A tryptophan on a β-strand, with arginines and glutamines nearby, marked the binding site on the preprotein translocase subunit SecB from Microbacteriaceae. The binder was a nanobody of 115 residues. All structures and all shifts in binding described here came from computation, not experiment.

Target sequence: MQRDDRVDGDEQLASSRVVGDIHELVELVELEDVFLWEERSRRIDETKTEGDEVPRVRNVMNVADRADGLGIGFRFRMTFDDRQGNEFIADLQAQYETPERLEVSQELRTEFAERVAFFTVYPYLRASIQTAAARMGVSAPVLAIVRAGQFKLGSPMSADAAANEFEDRAPEE

Starting nanobody: QLQLVESGGGLVQAGGSMRLSCAASRNIFPYEVGWHRQAPGKQRELVAKIQLEFVNYADSVKGRFTISRDNTKNTVYLQMNSLKVEDTAVYYCAAQANLGAPPYWGQGTQVTVSS

The two are predicted to dock like this:
């Protein structure tokens, strides 16, 4: 029996391949690079009268396609405030290359970010912040081990993440 | 401070094309720049954004709209093809210096698609 040749010729050009689940996505992509957008450490002038001494961590993520349609990037910006007058920022991207244009649903992009891309980037985030603390002569912040399922991106139901995000709206004149 | 000026809006027939421009007052090469739109009675929504070679489009405009930029002119463009009445909105340019920072906004330009 010949190969099934329902393939090709007659199908109208699909500009992209629809990806059905995370296992298929993982098989299709290859990590191209992990690169730095920004690394910053500084002493900050705070006029807080009283504060919680627990360090504050803010994470923001962005997913974007490469303009040629053959890549997808997962960018993670971590801002760490040690509540001792020091601020650390690490902003890194895991860039994946695809063999063809892919249609990846927002839900699947989020799943991949949470289960794969973040853990690709996390050691770099940790190293960046630890190195910056050492250069500043302050105690390195301890970044907890993030276990599978513990990292969640903002969803419509993430009211706490939204509340934390509003804290940077404390403007000054 | 960074200032953004949109231009190119107006009235167009359904099925037509239009190009919006967002001119920045200084170099915005590292910024994420995007177009948002707000139709009457609706929430403002992202249409397209670009940073370096990275892009994102709303599902409703994929294949019809193209975002691009010209760094020598500090300008970001939105080419809108196959326009639909549903594309009628005020279109705003936004630029964001880093992930999580509050964006700079332009004043908006009206796009009206008639049937």

Numbering runs sequentially along each chain, without an antibody scheme. At the start, the nanobody's CDR2 loop formed backbone hydrogen bonds from E53 and V55 to target A67 and D65, while Q51, L52 and F54 lay against the tryptophan, target W37. In CDR3, N98 and L99 met target R77.

## Round 1: F54H

F54H was predicted to reduce binding sharply relative to the start. The phenylalanine had rested against target F35, W37, R66 and Q95, whereas the variant could not be placed reliably. Histidine keeps a flat ring but is smaller and more polar, which probably suited these neighbours poorly.

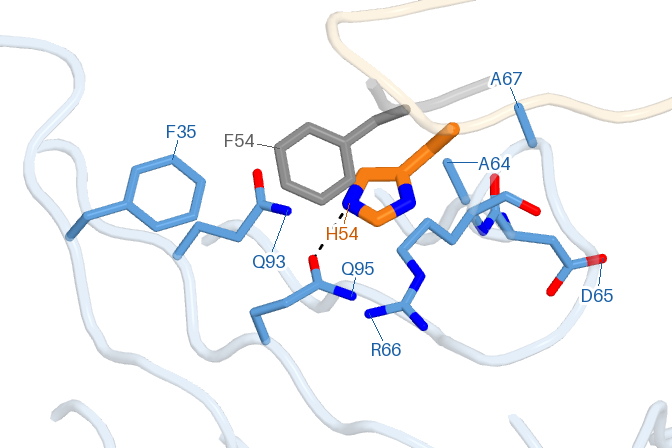
F54H near target F35, R66 and Q95, with the old side chain gray, the new one orange and target residues blue. Each close-up shows one of several predicted models, with close polar atoms joined by dashes; the text counts only contacts that most of the models share.

## Round 2: N56P+N98S

N56P+N98S greatly weakened predicted binding. Binder N56 had hydrogen-bonded to the backbone of target V63, and N98 had touched target R77. No dependable pose emerged. Proline removes the amide and constrains the backbone, while serine shortens the reach, so either change could have been responsible.

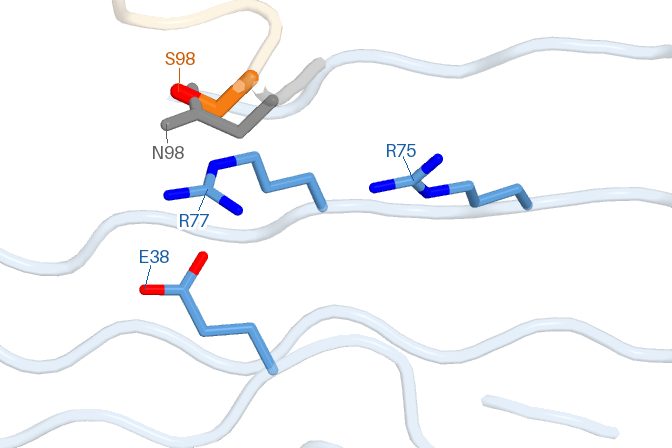
N98S laid onto the earlier pose, beside target E38, R75 and R77.

## Round 3: F54N+V55K

Following F54N+V55K, modelled binding was reduced. The pair removed the aromatic ring and put a long, charged side chain where valine had lain against target A67. The variant's position was uncertain, and the two effects could not be separated.

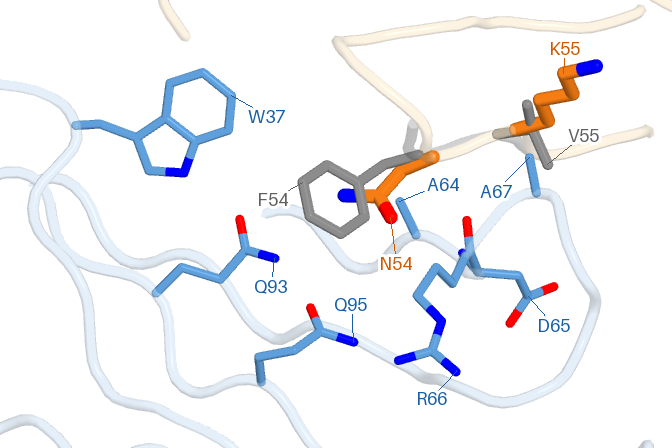
F54N+V55K laid onto the earlier pose, near target W37, D65, R66 and A67.

## Round 4: F54V

Benchmarked against the start, still the best design so far, F54V ranked far lower for predicted binding. No convincing complex formed in the model. Valine is hydrophobic but short, and presumably could not span target F35, W37, R66 and Q95 as the ring had.

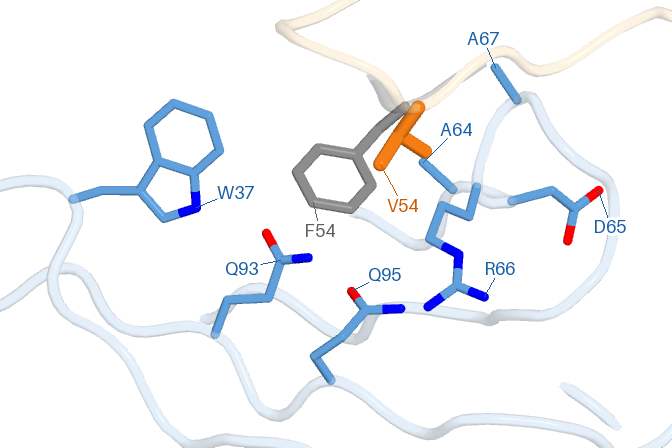
F54V superimposed on the earlier pose, among target W37, R66 and Q95.

## Round 5: F54N

Variant F54N showed a large loss in computed affinity. A small polar amide replaced the ring beside the target's aromatic residues, and the pose was unresolved. The loss had been milder with V55K present, for reasons the contacts did not reveal.

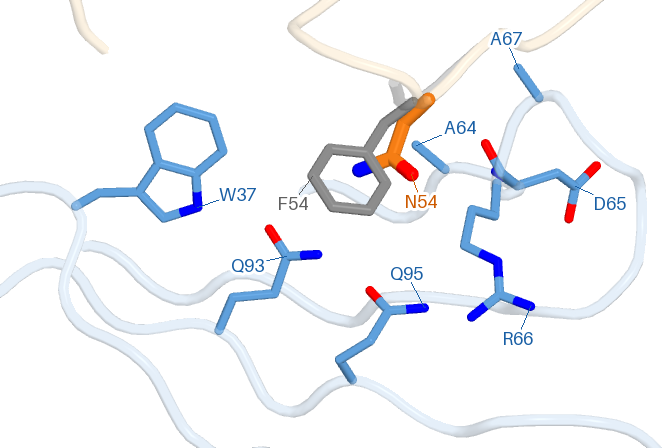
F54N laid onto the earlier pose, near target W37, R66 and Q95.

## Round 6: F54I+N98D

What F54I+N98D did to predicted binding was reduce it severely. Aspartate might have complemented target R77, which N98 had touched, but no trustworthy pose supported that idea. Isoleucine may have shared valine's difficulty in replacing a flat ring, although its effect was not isolated.

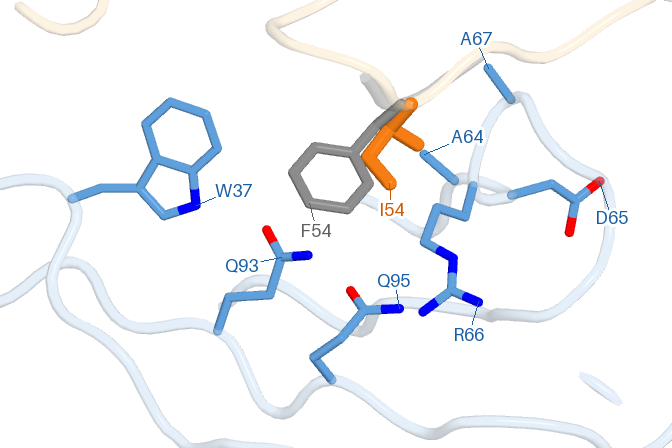
F54I superimposed on the earlier pose, beside target W37, R66 and Q95.

## Round 7: F54W

F54W greatly improved predicted binding. The nanobody shifted, and the new ring left target F35 and W37, kept R66 and Q95, and reached A64, D65, G71, I72, G73 and Q93. Glycines leave backbone exposed, so the broad indole plausibly found a shallow surface to cover.

The gain came despite lost contacts between binder K49, N98 and L99 and target N62, R77 and V60, respectively. F54W was carried forward as the best design so far.

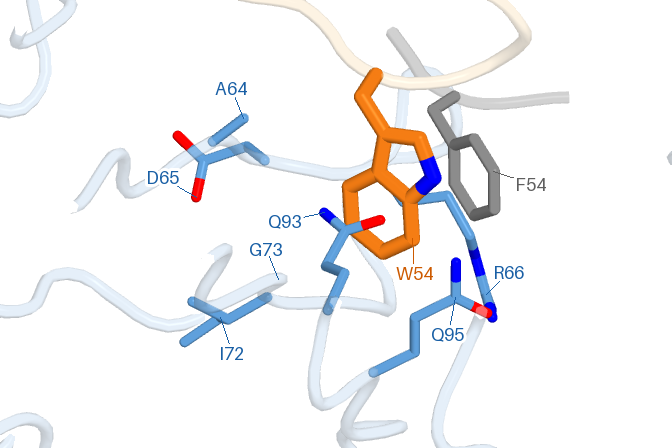
F54W among target A64, D65, R66, I72, G73, Q93 and Q95.

## Round 8: L52I+E53M

Following L52I+E53M, predicted binding fell below that of the F54W design. Binder L52 had touched target F35 and W37, while isoleucine reached only W37. Methionine kept the contact with target R66 and the backbone bond to A67, but lacked glutamate's negative charge. Either difference may have outweighed the contacts that binder N98 and L99 gained as the pose moved.

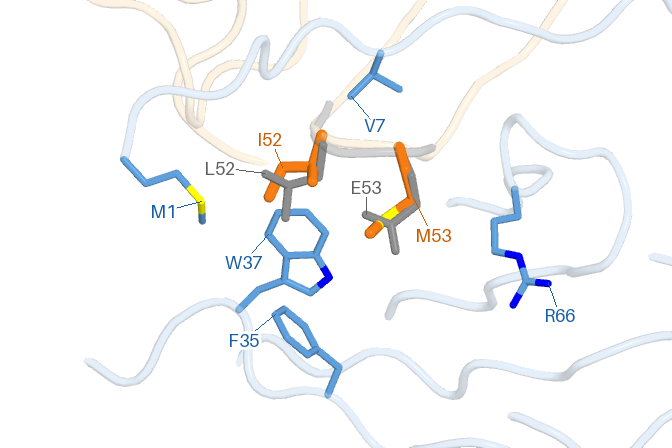
L52I+E53M beside target F35, W37 and R66.

## Round 9: E32K

Against the best design so far, E32K ranked about equally for modelled binding. In CDR1, E32 had lacked a steady partner, whereas lysine formed a salt bridge with target E165 and touched F166. The pose shifted, adding other contacts with those residues and separating binder T66 from target G9. The cost of stripping water from charges may have offset the gains. The change was not kept.

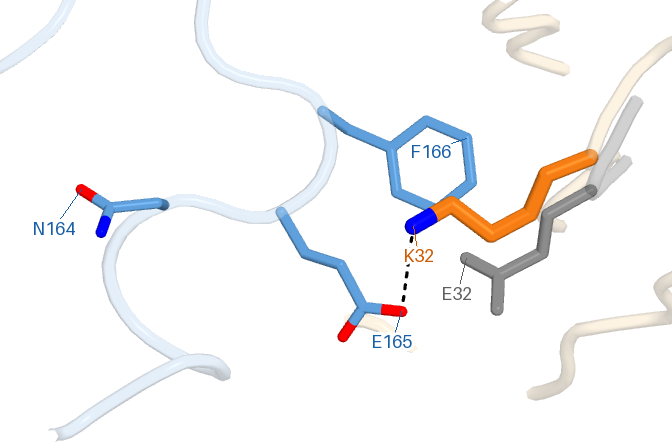
E32K near target N164, E165 and F166.

## Round 10: P30F

Variant P30F showed essentially no change in computed affinity. Although the pose moved, neither residue at this CDR1 position held a lasting contact, so the added ring apparently had nothing to lie against. Proline stayed.

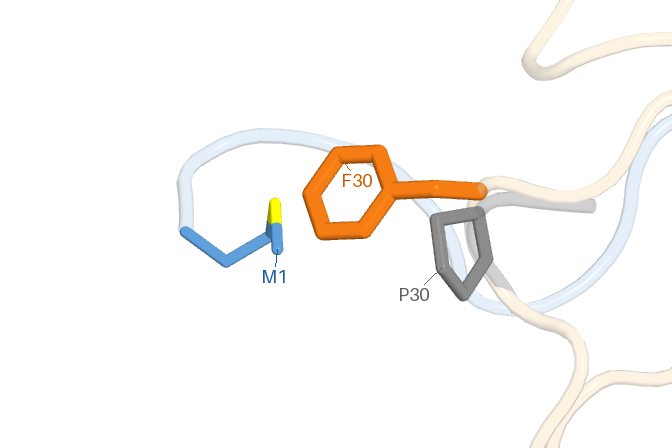
P30F shown with target M1.

## Round 11: W54D+A58K

The predicted effect of W54D+A58K was to reduce binding drastically. Binder A58 had made no consistent contact, while W54 had covered the patch around target G73. Exchanging that indole for a small charged group was the likelier cause, though the changes came together and left no reliable pose.

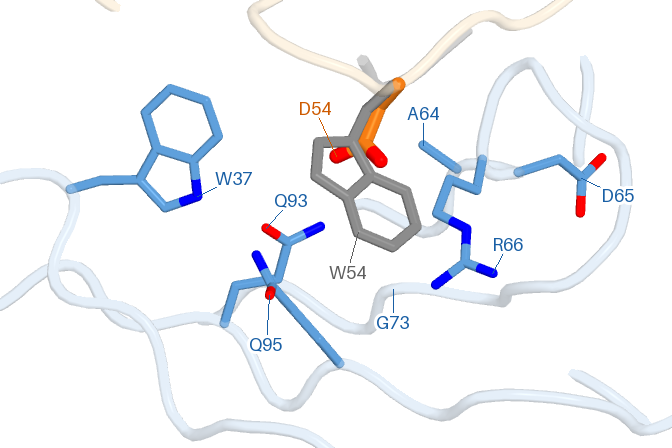
W54D laid onto the earlier pose, among target D65, R66, G73 and Q93.

## Round 12: E53G+W54F

E53G+W54F weakened modelled binding by a wide margin. It removed the side chain lying along target R66 and shrank the ring that had reached target G73. The complex was poorly defined. A loss fitted round 7, but glycine's share could not be determined here.

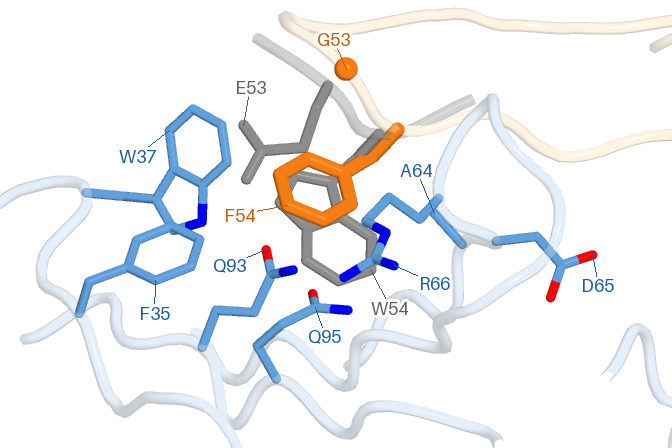
E53G+W54F near target F35, W37, R66 and Q95.

## Round 13: E53G

Following E53G alone, expected binding was reduced. Glycine preserved the backbone hydrogen bond to target A67 but gave up the contact with R66, and binder Q96 met target F166 in the shifted pose. Together with round 8, this suggested that glutamate offered both reach and a useful charge beside the arginine.

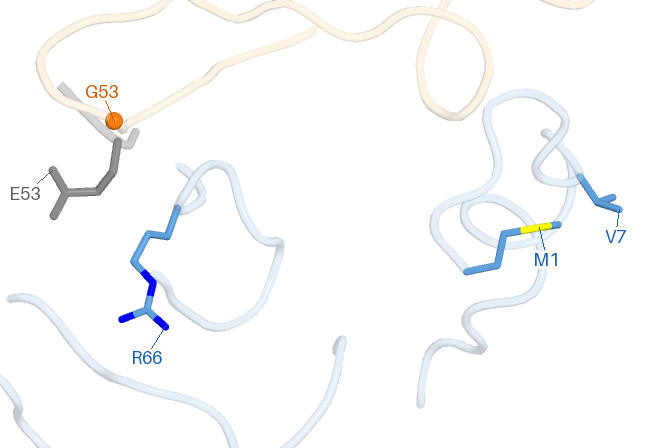
E53G with target M1, V7 and R66.

## Round 14: V55D

Compared with the best design so far, V55D ranked far lower for predicted binding. Valine had nestled against target D65 and A67 while pairing with the D65 backbone. The variant had no clear placement. Aspartate probably repelled target D65, and it also favors an extended backbone less than valine does.

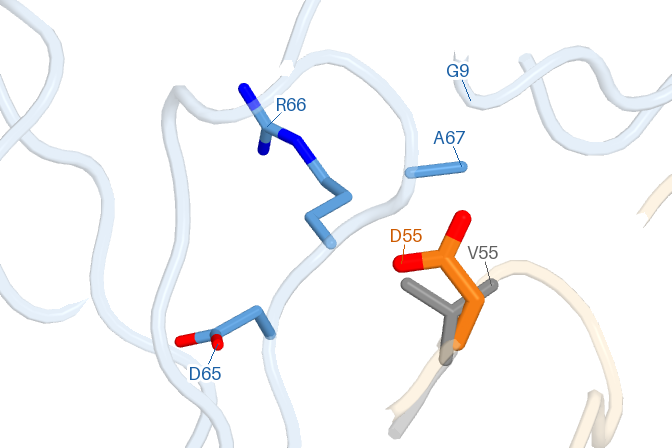
V55D laid onto the earlier pose, beside target D65, R66 and A67.

## Round 15: Q96R+P103L

Variant Q96R+P103L showed a gain in predicted affinity. Neither original CDR3 residue had engaged the target steadily. In the adjusted pose, R96 formed a salt bridge with E165 on a target helix, while L103 remained without a regular partner. The bridge was the visible explanation, but it was not isolated, and a bridge to the same residue had brought no gain in round 9. Both changes were carried forward.

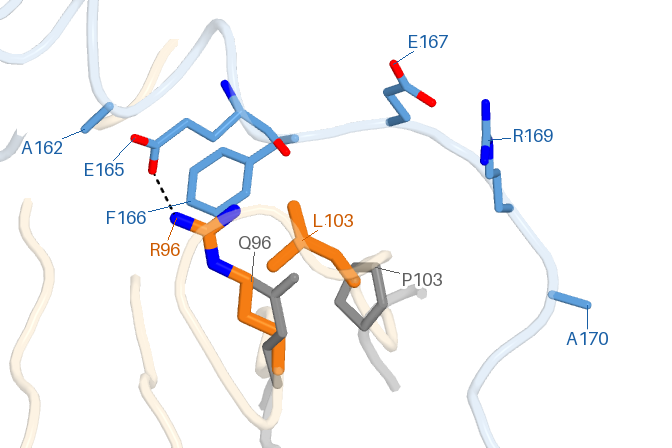
Q96R+P103L near target A162, E165, F166 and R169.

## Round 16: E53G+L103P

Relative to the new best design so far, E53G+L103P was predicted to reduce binding greatly. Glycine again lost target R66 while keeping the backbone bond to A67, and the restored proline touched target P171 as the pose shifted. The drop exceeded that of E53G alone, hinting that L103 helped indirectly, perhaps through loop shape, though the parent designs differed.

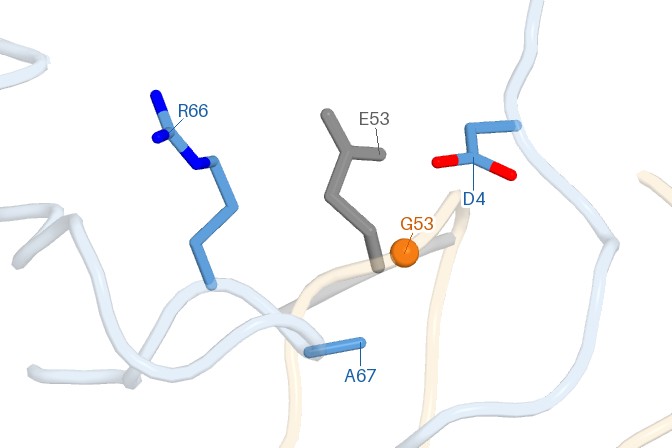
E53G beside target D4, R66 and A67.

## What the target wanted

The best design overall came from round 15. It carried F54W+Q96R+P103L and ranked far above the start for predicted binding, with a confidently modelled interface.

Final nanobody: QLQLVESGGGLVQAGGSMRLSCAASRNIFPYEVGWHRQAPGKQRELVAKIQLEWVNYADSVKGRFTISRDNTKNTVYLQMNSLKVEDTAVYYCAARANLGAPLYWGQGTQVTVSS

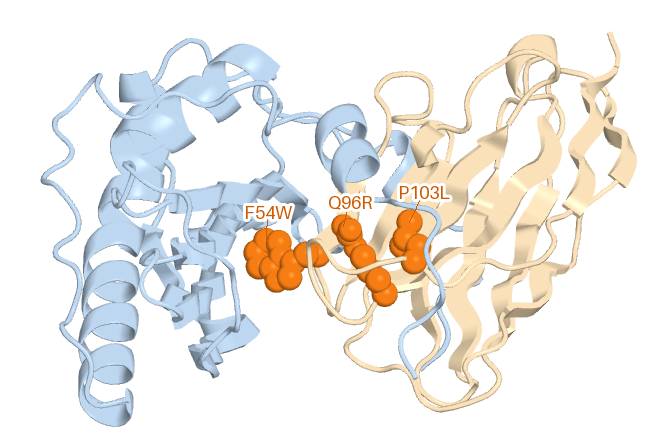
The whole final complex, with the target pale blue, the binder pale orange and the side chains of F54W+Q96R+P103L as orange spheres.

The predictions favored an interface built on CDR2. They preferred tryptophan at binder position 54, spread over target G71 to G73 and the neighbouring R66, Q93 and Q95. On either side, they favored glutamate at 53 beside target R66 and a compact, uncharged valine at 55, both bonded to the target through their backbones. Binder Q51 and L52 covered target W37, and N56 hydrogen-bonded to target N62 and V63, although none was changed alone.

In CDR3, the favored combination was arginine at 96, facing target E165, with leucine at 103, while the untested L99 lay against target V60, N62, R75 and R77. The predictions argued against smaller side chains at 54, whether polar or hydrophobic, against glycine at 53, and against a negative charge at 55 beside target D65.